# Substitutions in a nanobody against endoribonuclease YbeY

The target is endoribonuclease YbeY from unclassified Candidatus Dependentiae.

Target sequence: MIFIKNSQKKIKIDINKIEQKLQKLLNFLKMKDFDVSLWFTTDTTIRKFNKKYRKKDKATDILSFPYHVHLKPGQKIEIKTEEDNNLGDIIISLKFVKKHSELDGVDFNLYINILLVHGIAHLLGYDHETDSDFKVMQKFEKSLLSEICGKN

Starting nanobody, numbered sequentially along the chain: QVQLVESGGGLVQAGGSLRLSCAASGFTGGIIAMAWYRQAPGKEREWVAAIIPLADVTRYADSVKGRFTISRDNAKNTVYLQMNSLKPEDTAVYYCNVASYSGRDIREDYWGQGTQVTVSA

All the structures and binding effects here are computed predictions, and only experiments could confirm them.

## Trial 1: L54M + S102T

We begin with the nanobody's L54, in CDR2, which packs against target E141 and K142, and S102, in CDR3, which has no stable contact. With both substituted, computed binding goes down. The complex cannot be modelled reliably, so we have no new contacts to interpret, and we keep the starting design.

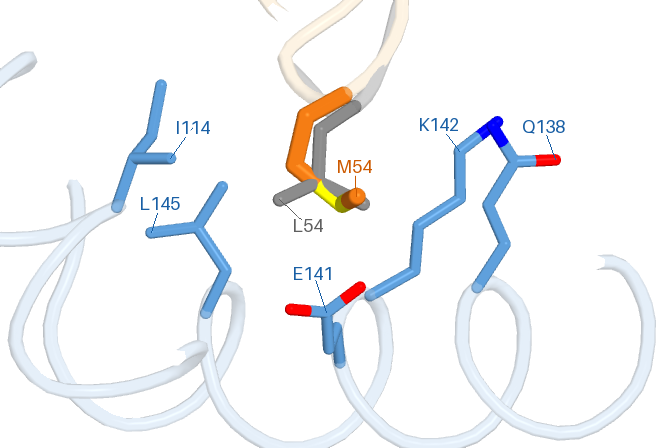
L54M near target E141 and K142, with the old side chain gray, the new one orange and target residues blue. Only one of the repeated predictions is pictured each time, with dashes for its possible hydrogen bonds; a bond that most other predictions lack is treated as absent in the text.

## Trial 2: D105Y + I106S

In CDR3, D105 forms a salt bridge with target R54 and hydrogen bonds with S64 and H122, while I106 rests against target R54 and K56. Changing both is predicted to be about neutral. Tyrosine keeps the H122 bond and packs on R54, and serine touches target T60. A new salt bridge from binder E108 to target K56 may help offset the losses. We stay with the start.

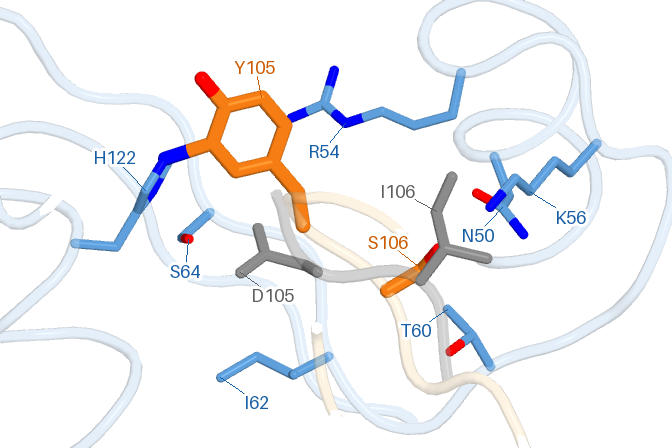
D105Y + I106S among target R54, K56, T60, S64 and H122.

## Trial 3: Y101D + G103N

The nanobody's Y101 hydrogen-bonds to target D61 and packs against I62 and H118; the backbone of G103 bonds to target H128. This variant is expected to be a much weaker binder. No dependable binding mode emerges, though an aspartate beside D61 could plausibly be repelled.

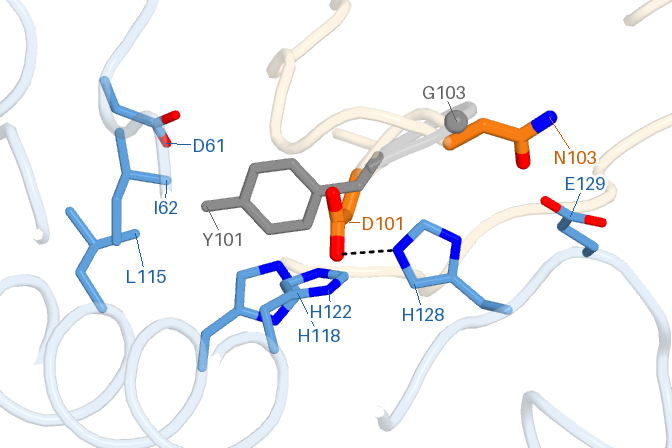
Y101D + G103N near target D61, I62, H118 and H128.

## Trial 4: I31Y + I52M

I31, in CDR1, grazes target F134, and I52, in CDR2, lies against target V106. Here the modelled interface deteriorates sharply. The nanobody's placement becomes uncertain, leaving us unable to say which substitution is responsible.

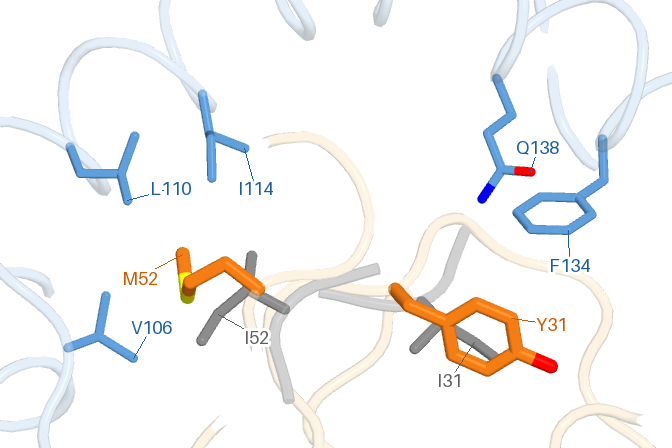
I31Y + I52M near target V106, L110 and F134.

## Trial 5: F27H + L54Y

Next we pair F27, a CDR1 residue that only brushes target D131, with L54, which leans on target E141 and K142. The variant underperforms badly in silico. Tyrosine may be too bulky for this site, but without a trustworthy model that remains a guess.

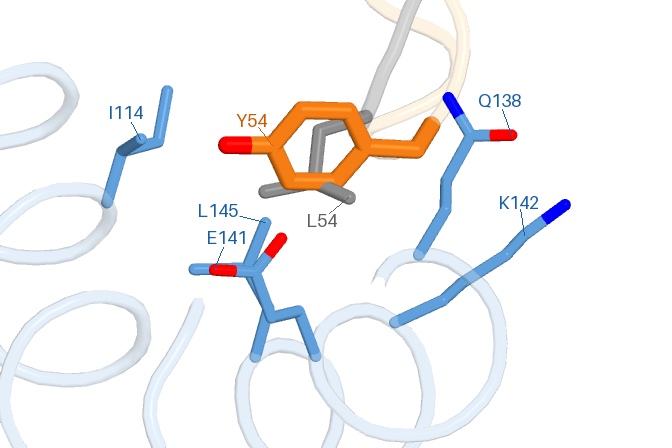
L54Y beside target I114, E141, K142 and L145.

## Trial 6: Y101R + R104Q

Back in CDR3, Y101 hydrogen-bonds to target D61. R104 makes backbone bonds to target H122 and H128, but lies against the like-charged target R54. Computed binding goes up substantially, giving us a new best design so far.

R101 now forms a salt bridge with D61 and still packs on H118, while Q104 hardly touches the target. Gaining an attraction and removing a repulsion probably outweigh the lost contacts, including some of binder D105's, although we cannot divide the credit.

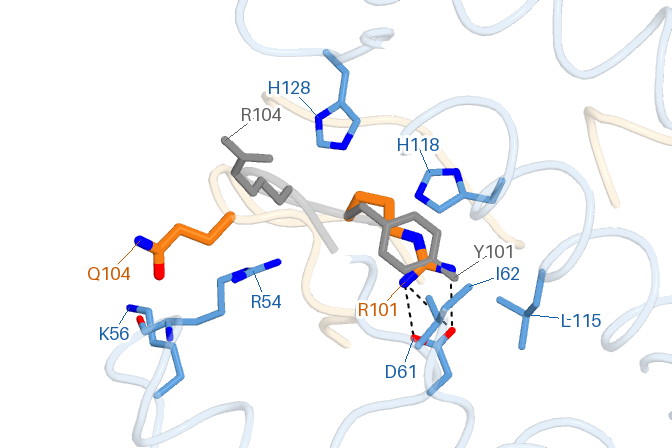
Y101R + R104Q with target R54, K56, D61 and H118.

## Trial 7: I52M + R107L

We build on that design, where I52 touches target V106. In CDR3, R107 packs against target D61, F96 and H100, forms a salt bridge with D104 and hydrogen-bonds to Y111. The pair is predicted to be deleterious. Methionine adds contact with target L110, and leucine preserves the packing but loses both polar side-chain links. That suggests arginine's charged tip matters here.

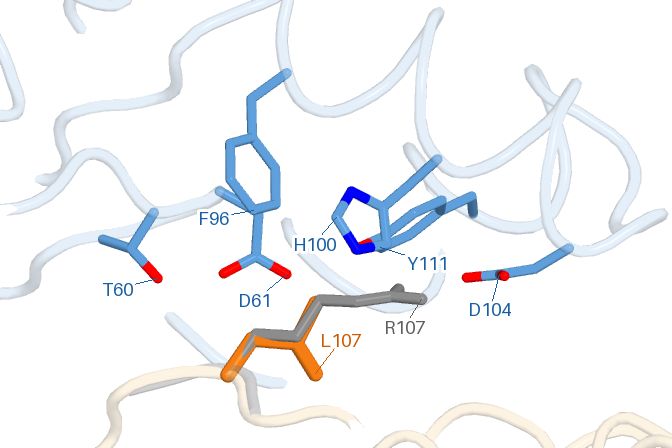
R107L among target D61, F96, H100, D104 and Y111.

## Trial 8: L54I + A55F

In the best design so far, L54 nestles among target I114, E141, K142 and L145, and its neighbour A55 touches target L110. With these substitutions the modelled interface deteriorates markedly. Yet isoleucine keeps the same partners, and phenylalanine adds I114 and L145. The contacts do not explain the result, though crowding is possible.

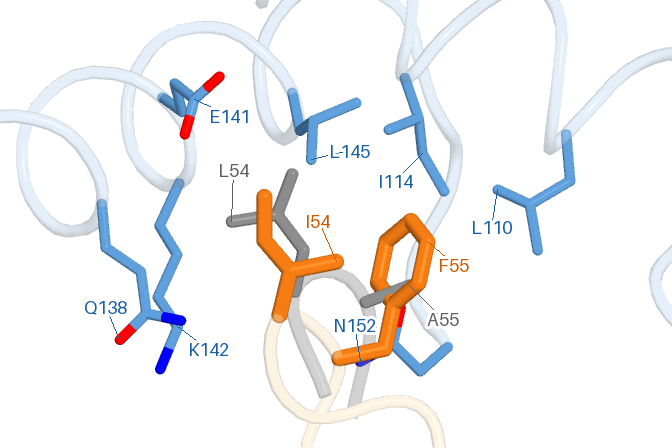
L54I + A55F against target L110, I114, E141, K142 and L145.

## Trial 9: L54E + D56E

L54 sits in that partly hydrophobic patch, and nearby D56 forms a salt bridge with target K142. We get what is expected to be a far weaker binder. E54 places a negative charge by target E141 and gives up the I114 and K142 packing, while E56 loses the bridge. Either could be costly.

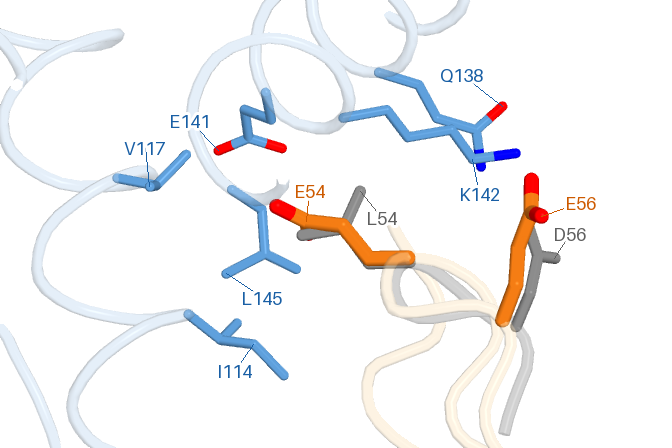
L54E + D56E near target I114, E141, K142 and L145.

## Trial 10: R101S + Q104Y

R101 pairs with target D61 and packs on H118, whereas Q104 only skims target R54 and K56. Computed binding drops steeply, and no reliable complex is found. Serine is short and uncharged, so losing the salt bridge is a likely contributor.

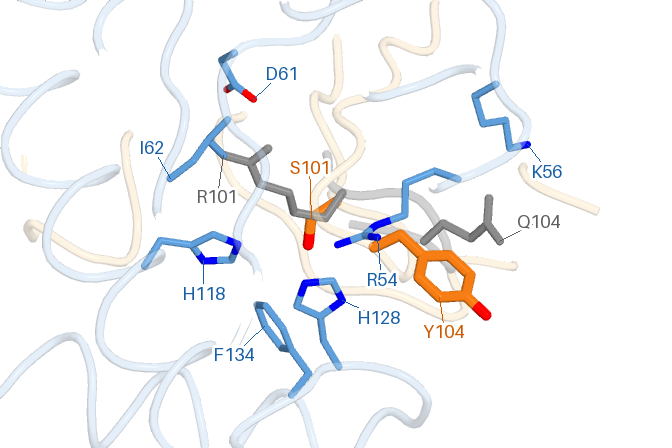
R101S + Q104Y near target R54, K56, D61 and H118.

## Trial 11: L54E + R59Y

We again replace L54 in its patch by target I114 and L145, this time along with R59, a CDR2 residue touching target D107. The combination underperforms in silico. Tyrosine spreads across target G105, V106, D107 and L110, but E54 once more faces target E141. Repulsion there would fit both trials with this glutamate.

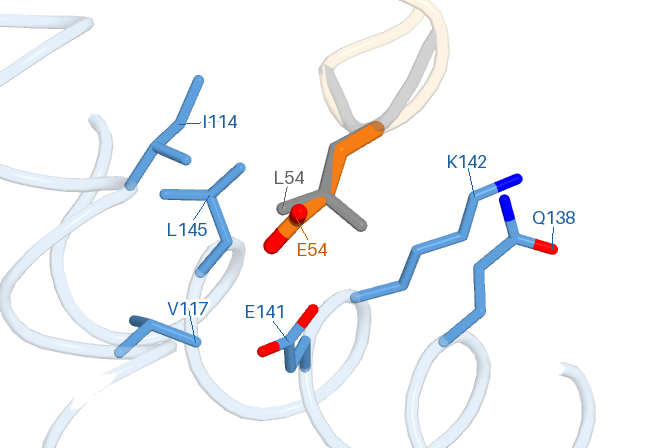
L54E beside target I114, E141, K142 and L145.

## Trial 12: A33L + S102E

A33, in CDR1, makes glancing contact with target D104 and V106, and S102 just reaches target H128. The modelled interface improves, and we carry both substitutions forward. Leucine packs against D104, perhaps filling space that alanine left empty. E102 finds no lasting partner, and binder Y37 and D105 each lose a hydrogen bond, so the contacts explain the gain only partly.

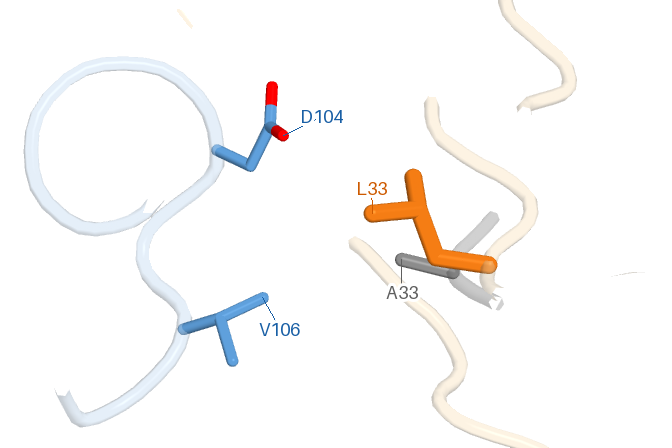
A33L next to target D104 and V106.

## Trial 13: A50W + I106T

A50, in CDR2, has only slight contact with target D104, while I106 lies against target R54 and K56. These substitutions are predicted to be deleterious. Tryptophan bonds to the D104 backbone and packs on target G105 and V106; threonine bonds to target N50. However, binder A55 loses contact with target L110, so the large ring may be displacing CDR2.

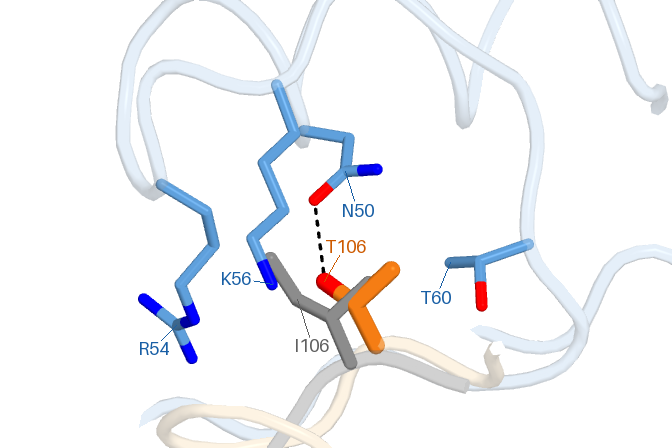
I106T among target N50, R54, K56 and T60.

## Trial 14: R59D + Q104N

At this stage R59 merely grazes target G105, and Q104 has no consistent partner. Computed binding goes down. D59 remains peripheral and N104 gains packing on target R54, so the contacts offer no clear reason. An added negative charge near target D107 is one possibility.

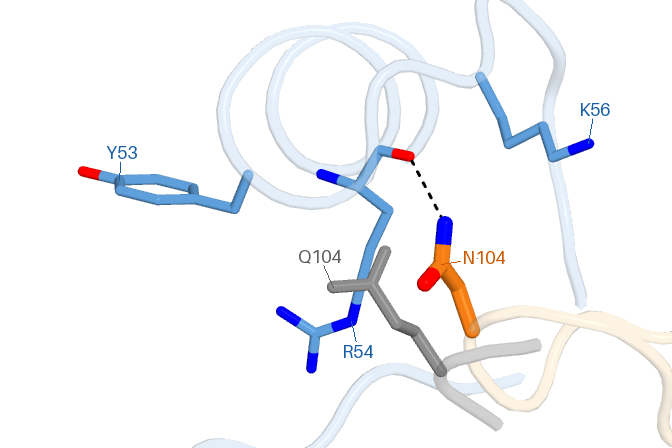
Q104N near target Y53, R54 and K56.

## Trial 15: R101M + I106W

R101 holds its salt bridge to target D61 and touches H118 and H128; I106 rests on target R54 and K56. The resulting nanobody is expected to be a much weaker binder. Methionine packs against target I62, L115 and H118, and tryptophan against K56 and T60. The bridge is gone, and binder L54 loses target I114 and L145. Hydrophobic packing seems a poor replacement for the charge pair.

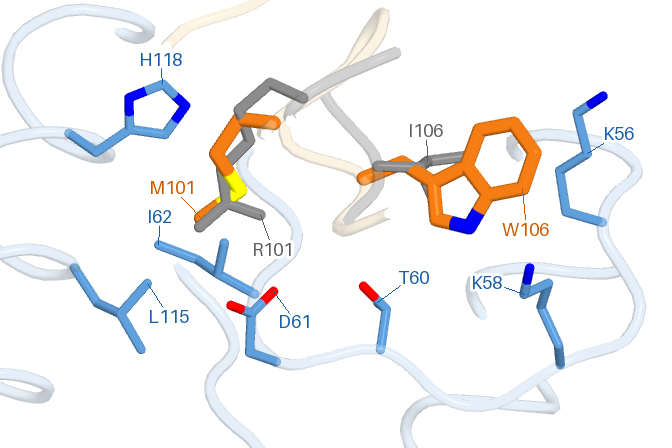
R101M + I106W with target K56, T60, D61, I62, L115 and H118.

## Trial 16: D56P + Q104K

D56 pairs with target K142, while Q104 still lacks a regular contact. The predicted effect is roughly neutral, and we keep neither substitution. Proline gives up the salt bridge, but lysine packs on target R54 and H122 and bonds through its backbone to H128. These changes may cancel, and a positive charge at 104 is apparently tolerable.

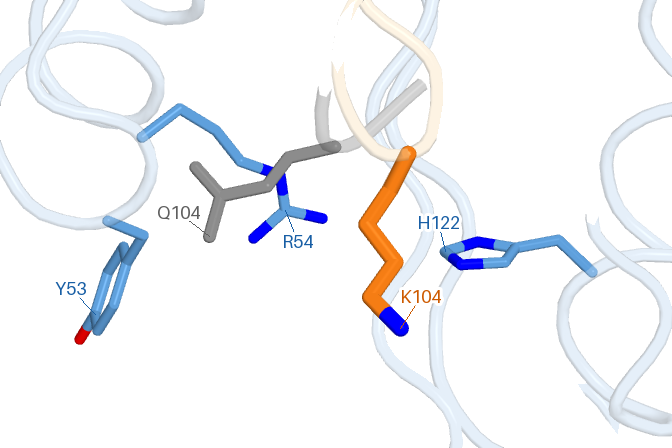
Q104K near target Y53, R54 and H122.

## Trial 17: V57E + I106N

V57, in CDR2, brushes target K151, and I106 packs against target R54 and K56. This variant outperforms the best design so far in silico and replaces it.

Asparagine hydrogen-bonds to target N50 and packs on K56 and T60, binder D105 regains its bond to target H122, and E57 only skims target L110. A small polar residue may suit this polar site. Still, threonine also reached N50 in trial 13, so that bond is no guarantee.

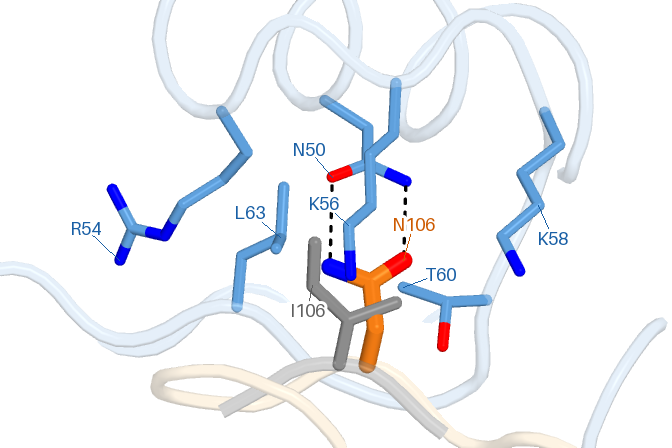
I106N among target N50, R54, K56 and T60.

## Trial 18: D56N + R101Q

Here we neutralize two salt-bridge partners: D56, paired with target K142, and R101, paired with target D61. The modelled interface deteriorates severely. Glutamine keeps a hydrogen bond to D61, but asparagine scarcely reaches K142, and binder L54 again loses target I114 and L145. Neutral amides appear unable to replace both charges.

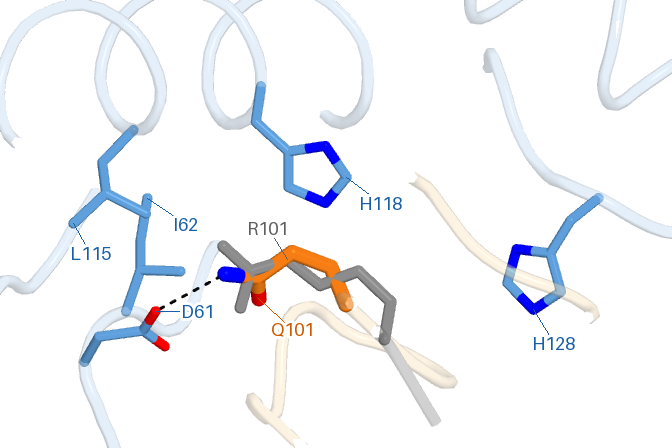
R101Q beside target D61, I62, H118 and H128.

## The final design and what YbeY wants

The best design overall comes from trial 17 and carries A33L + V57E + Y101R + S102E + R104Q + I106N. It is expected to be a much stronger binder than the start, and its interface is modelled with confidence.

Final sequence: QVQLVESGGGLVQAGGSLRLSCAASGFTGGIILMAWYRQAPGKEREWVAAIIPLADETRYADSVKGRFTISRDNAKNTVYLQMNSLKPEDTAVYYCNVASREGQDNREDYWGQGTQVTVSA

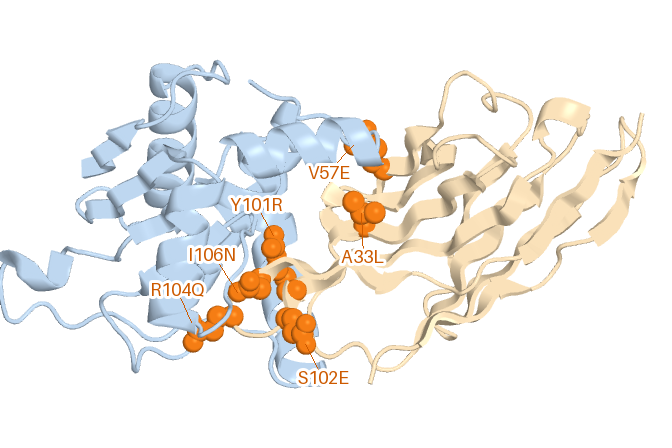
The whole final complex, with the target pale blue, the binder pale orange and side chains that differ from the start as orange spheres.

Every trial changed two residues, so our lessons about single positions are inferences. In CDR3, the predictions favor arginine at 101 facing target D61, and arginine at 107 reaching target D104 and Y111. They also favor a small polar residue at 106, near target N50. Binder D105 links target R54, S64 and H122, though tyrosine was tolerated there alongside I106S. Position 104 appears to accept glutamine or lysine.

In CDR2, the predictions favor leucine at 54 against target I114 and L145, with a small neighbour at 55. Binder D56 usefully pairs with target K142, although its loss can apparently be offset. Binder L33 and the untested framework residues Y37 and W47 cover the target around L103 to G105.

The models argue against an acid at 54 beside target E141, against giving up arginine at 101 or 107, and against large rings at 50, 54 or 55. Across this surface, matched charges and a close fit seem to count for more than extra contacts.